Student: The target is an HNH nuclease domain-containing protein from Streptomyces: MARKVKELEGDQCQICGTALRYLNRPYSEAAHIRGLGRPHHGPDELQNLLCLCANCHVLFDGLEIYVAPDGLVRGTRGSREPRPLRRDPRHPMDEAHLGYHRNLCNLNARKPAAD

The starting minibinder is: SAFLAALEKHKNSEVGQDVYEILPGPVDNKEAIREFLRSMRADAEAQGKDVSFFDDLFKALDQ

Tutor: All the structures and outcomes we discuss are model predictions, with no experimental test behind them.

Student: What happens in the first candidate, with D18E in the binder?

Tutor: It is predicted to bind worse. D18, in the binder's second helix, rests against target P39 and hydrogen-bonds to target H41. Glutamate keeps the charge but adds a carbon, and the complex no longer settles into a reliable arrangement. The longer reach may misplace the carboxylate. The starting design remains the parent sequence.

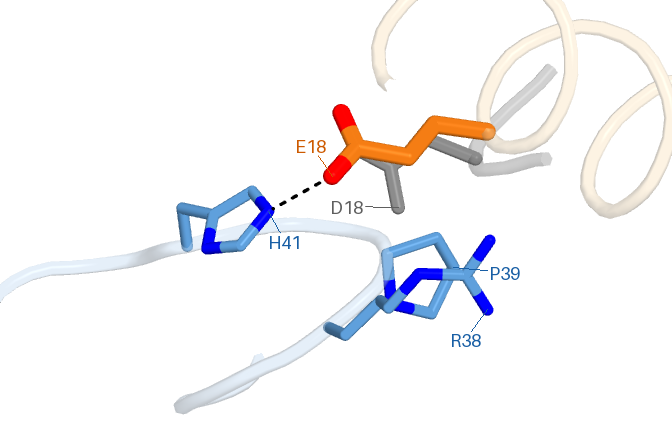
D18E beside target R38, P39 and H41, with the old side chain in gray, the new one in orange and target residues in blue. Only one of the repeated predictions is pictured each time, with dashes for its possible hydrogen bonds; some don't hold up in repeat predictions, and the text doesn't count them.

Student: What about I22Y?

Tutor: Computed binding goes down sharply. I22, also in the second helix, fits against P39 and H40 in a target loop. With tyrosine, the binder's placement becomes uncertain. A long aromatic side chain tipped with a hydroxyl probably cannot use the space that suits a compact, branched hydrocarbon.

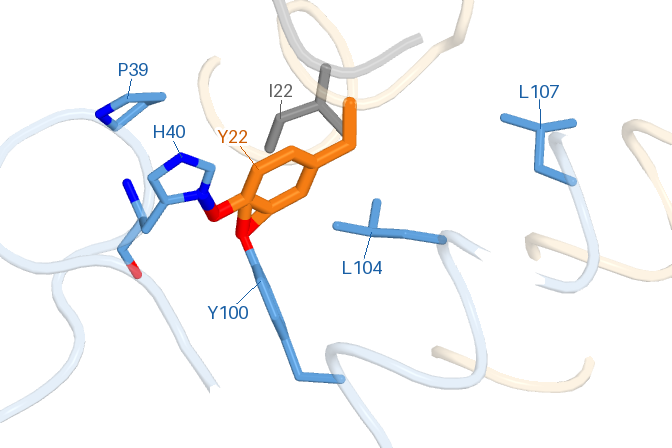
I22Y with target P39, H40, Y100, L104 and L107.

Student: And A32Y?

Tutor: That comes out behind in the prediction. A32, in the binder's third helix, lies against target N106 and L107, while the tyrosine version has no dependable docking. Alanine lets helices approach closely, so a large ring could be holding them apart.

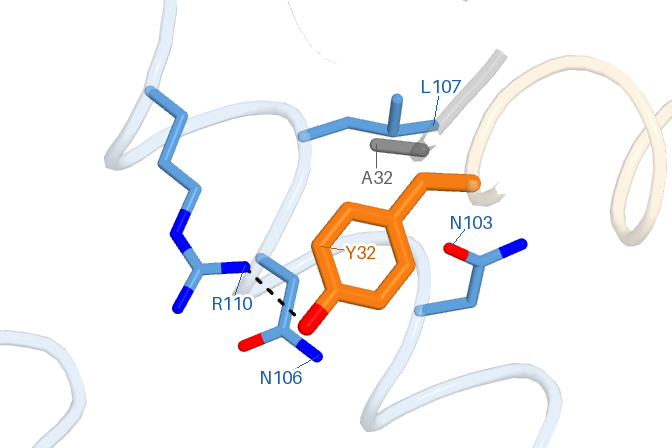
A32Y near target N103, N106, L107 and R110.

Student: How does K59E fare?

Tutor: Computed binding is essentially unchanged. Position 59 is in the binder's fourth helix, and neither lysine nor glutamate keeps contact with the target, which may be why reversing the charge matters so little. The substitution is not kept.

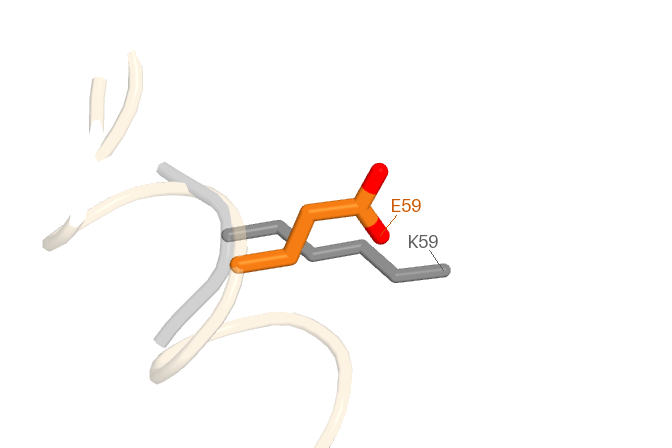
K59E, with no target residue near enough to be drawn.

Student: What does F36E do?

Tutor: It is predicted to bind far worse. F36, in the third helix, presses against target L107, and with glutamate no convincing complex emerges. The likely cost is losing a hydrophobic contact and putting a charge beside a leucine, which cannot make up for the water that charge would shed.

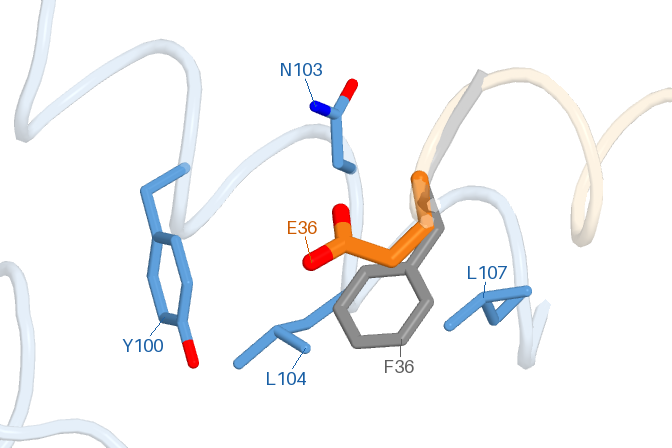
F36E laid onto the earlier design's pose, with target Y100, N103, L104 and L107.

Student: Suppose we make A32M?

Tutor: Computed binding goes down. Where alanine sits against target N106 and L107, methionine leaves the docking unresolved. It is flexible and nonpolar, yet it falls behind as tyrosine does, which points to size as the shared problem.

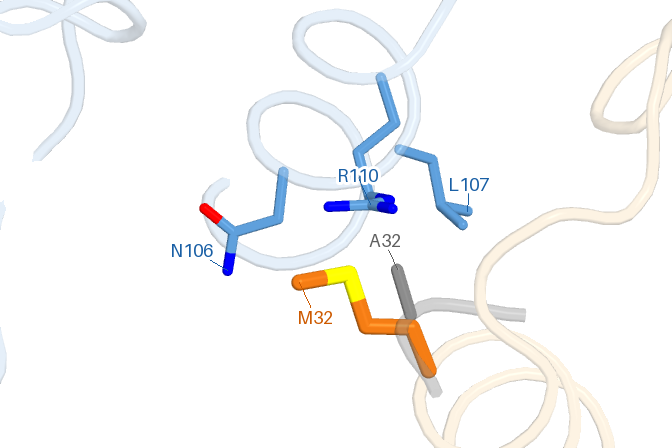
A32M alongside target N106, L107 and R110.

Student: How about D18N?

Tutor: This candidate is predicted to bind worse. Asparagine is close to aspartate in size, but the fit at target P39 and H41 can no longer be placed with confidence. It removes the charge and swaps an accepting oxygen for a donating amide nitrogen. Taken with D18E, that suggests both length and charge matter.

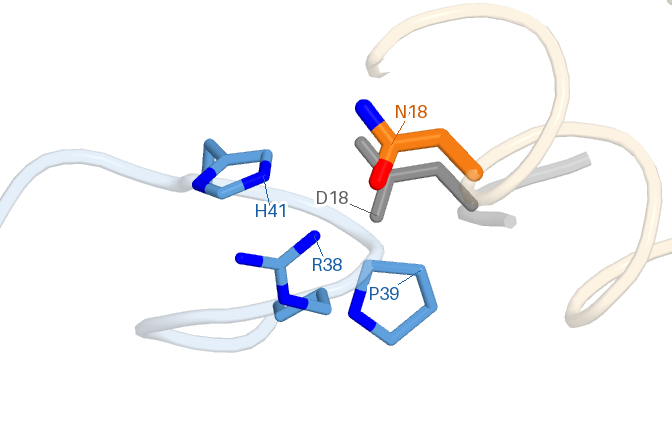
D18N next to target R38, P39 and H41.

Student: What if D18T and L23Q are made together?

Tutor: The pair comes out far behind in the prediction, with no well-defined binding position. Threonine removes the carboxylate that bonds to target H41. Glutamine puts a polar amide where L23, in the second helix, meets target L107. Either could hurt, and their shares cannot be separated.

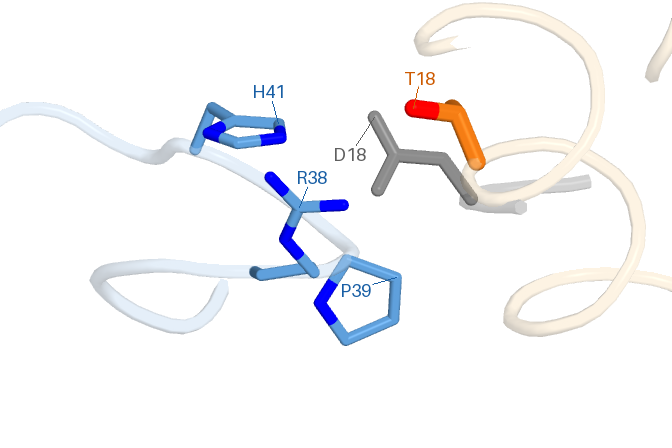
D18T laid onto the earlier design's pose, with target R38, P39 and H41.

Student: What is the result for I22T?

Tutor: Computed binding goes down, though less than with tyrosine. Threonine keeps isoleucine's branching but is smaller and more polar, and the packing on target P39 and H40 gives way to an uncertain fit. The site seems to need enough nonpolar surface as well as a suitable shape.

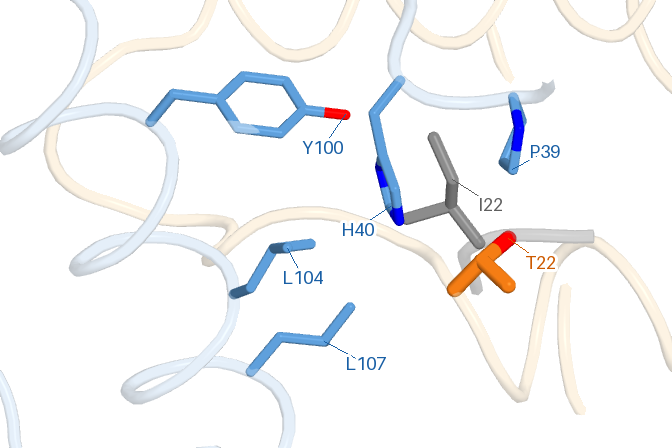
I22T among target P39, H40, Y100, L104 and L107.

Student: And D18W with S39Y?

Tutor: Together they are predicted to bind worse. Tryptophan replaces the small acid at target P39 and H41, and tyrosine replaces a third-helix serine that only grazes target N103. No trustworthy complex results. Losing D18 could be enough to explain that, so we learn little about position 39. The parent sequence is still the starting design.

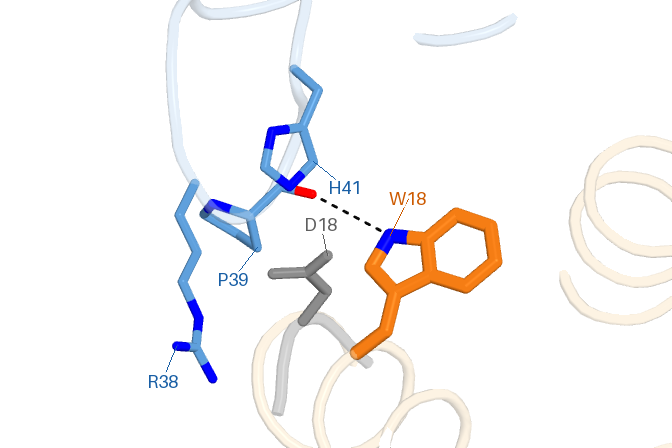
D18W with target R38, P39 and H41.

Student: What do D28S and I33V do together?

Tutor: Computed binding goes up, and this candidate becomes the parent sequence. In a binder loop, D28 brushes target R110, whereas S28 brushes target A109. In the third helix, I33 hardly reaches target L107, but the smaller V33 packs against it. The backbone of binder A32 also gains a hydrogen bond to target N103. The helix may be seating more closely, though neither substitution can be credited alone.

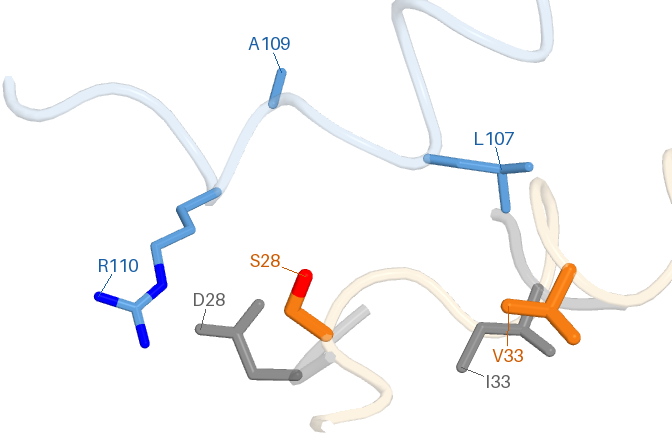
D28S and I33V near target L107, A109 and R110.

Student: On that parent sequence, what about D18S with N29S?

Tutor: They come out behind in the prediction. Here D18 lies against target R38 and P39, forms a salt bridge with R38 and hydrogen-bonds to H41. N29, in the binder loop, only skims target N106. With both serines, the docking is in doubt. Losing the salt bridge is a plausible cause, but N29S may contribute.

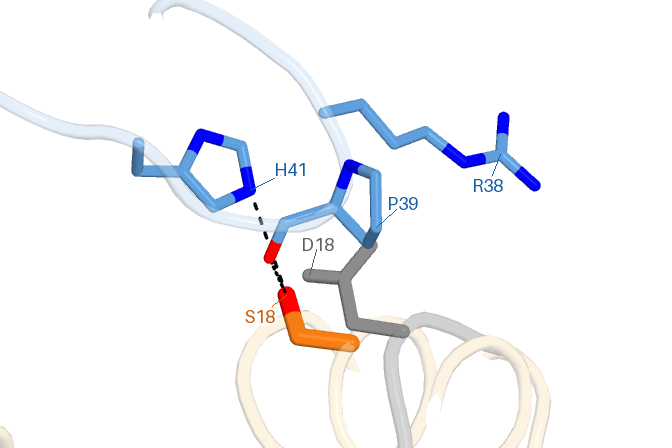
D18S beside target R38, P39 and H41.

Student: How do Q17K and I22F fare?

Tutor: That candidate is predicted to bind much worse, and it finds no clear position on the target. Q17, in the second helix, lightly touches target R38, so lysine could bring like charges together. Phenylalanine puts a ring where I22 meets target P39 and H40. The result echoes I22Y and fits a poor tolerance for aromatic bulk, although the lysine clouds the comparison.

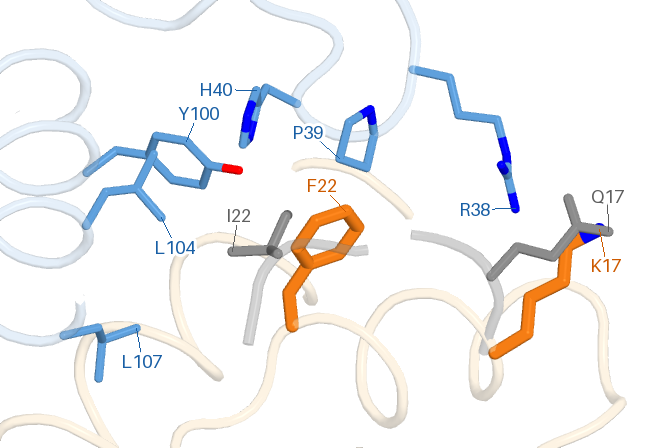
Q17K and I22F with target R38, P39, H40, Y100, L104 and L107.

Student: What about D18N combined with D43S?

Tutor: Computed binding goes down. Both substitutions remove an acid from a salt bridge: D18 pairs with target R38, and D43, in the third helix, with target R34. Without them, the complex is poorly defined. Since D18N alone also falls behind in the starting design, this does not establish that D43 is needed.

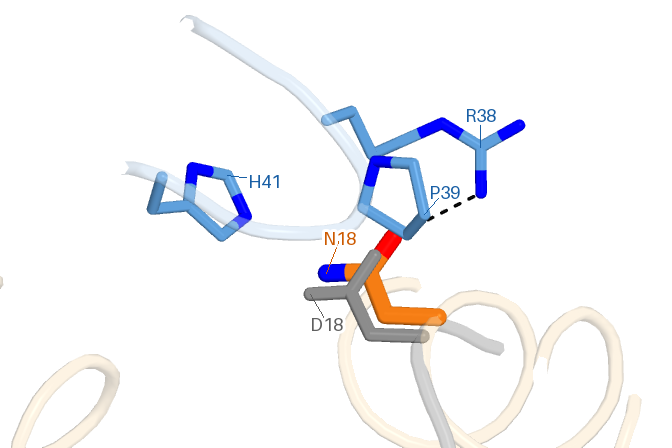
D18N close to target R38, P39 and H41.

Student: And R41Q in the binder?

Tutor: The prediction is about level. Although position 41 belongs to the third helix, neither arginine nor glutamine there has a lasting contact with the target. The parent sequence keeps R41, along with D28S and I33V.

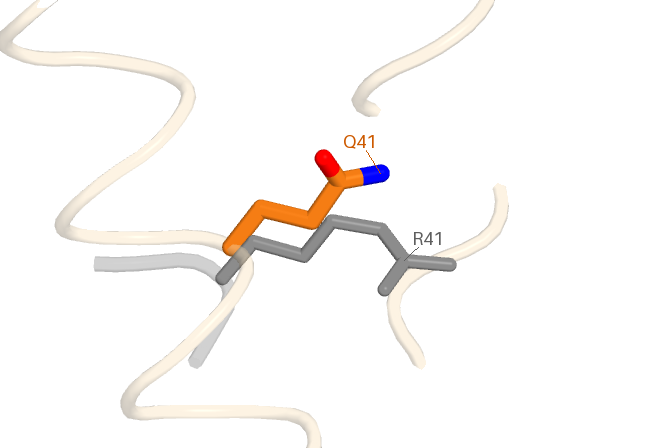
R41Q, with no target residue within drawing range.

Student: What happens with F36L and F53L?

Tutor: This candidate is predicted to bind far better and becomes the parent sequence. In the previous parent, F36 contacts target Y100 and L107. L36 keeps those and also nestles against target N103 and L104. Binder N29 gains a hydrogen bond to the backbone of target N106, while the bond from the A32 backbone to target N103 is lost.

Leucine stays hydrophobic, unlike glutamate, and its branched shape may fit the target helix better than a flat ring. Position 53, in the fourth helix, has no persistent target contact before or after, but it could affect the binder's own packing, so the gain belongs to the pair.

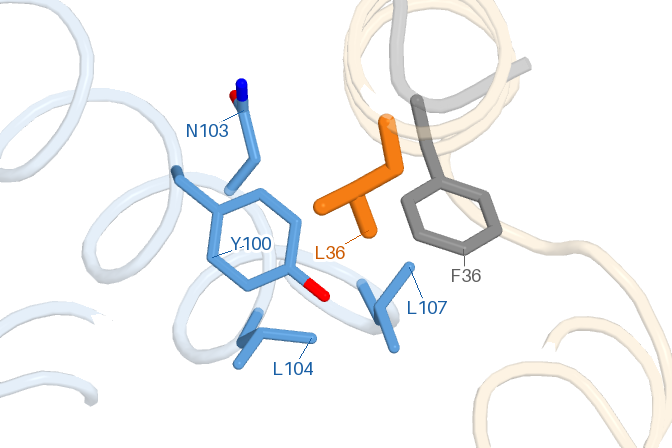
F36L against target Y100, N103, L104 and L107.

Student: What does P24S do?

Tutor: It comes out ahead in the prediction and is carried forward. Position 24 is in the loop after the binder's second helix, and neither proline nor serine holds a contact with the target, so the contacts do not explain the gain. A freer backbone might help the loop settle, but that is a guess.

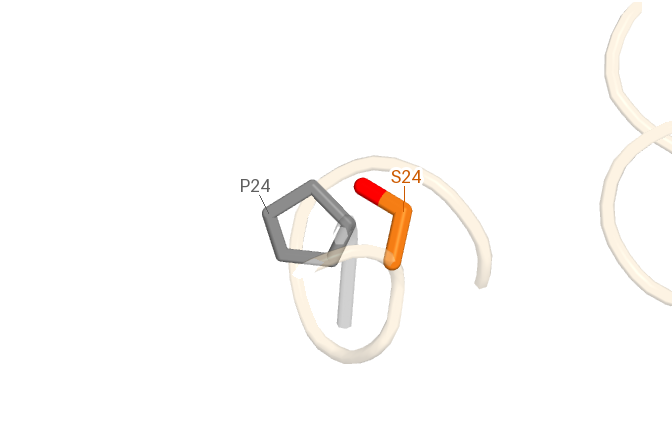
P24S, with no target residue close enough to show.

Student: Which design is best overall?

Tutor: The one carrying P24S, D28S, I33V, F36L and F53L. It is predicted to bind far better than the starting design, with a confidently modelled interface. Its sequence is: SAFLAALEKHKNSEVGQDVYEILSGPVSNKEAVRELLRSMRADAEAQGKDVSLFDDLFKALDQ

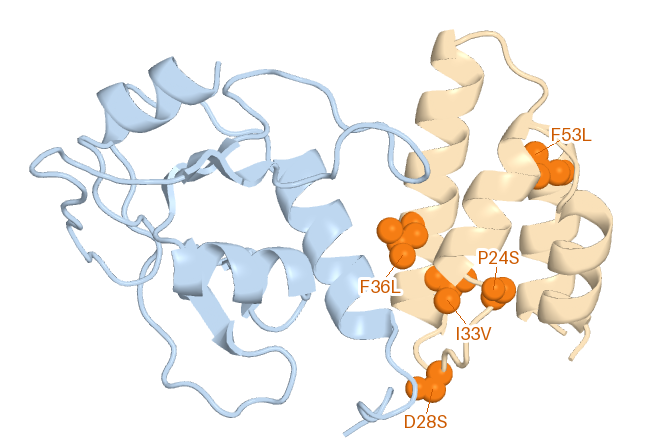
The whole final complex, with the target in pale blue, the binder in pale orange and side chains that differ from the start as orange spheres.

Student: So what does this target want from a binder?

Tutor: The predictions favor a close fit to two patches. At the target loop from R38 to H41, they favor aspartate at binder position 18, which pairs with R38 and hydrogen-bonds to H41, and isoleucine at 22, against P39 and H40. Binder Q17 packs on target R38, and binder E21 forms a salt bridge with it.

At the target helix bearing Y100, N103, L104, N106 and L107, they favor a small residue at binder position 32 and a hydrophobic one at 36, with leucine in the best design. Binder L23 and V27 also cover target L107, binder S39 meets target Y100, and binder N29 bonds to the backbone of target N106, though these roles are not isolated by single substitutions.

The predictions argue against lengthening or neutralizing D18, an aromatic or small polar residue at 22, bulk at 32 and a negative charge at 36. Away from the interface, the charge changes at 41 and 59 make little computed difference, while serine is favored over proline at 24.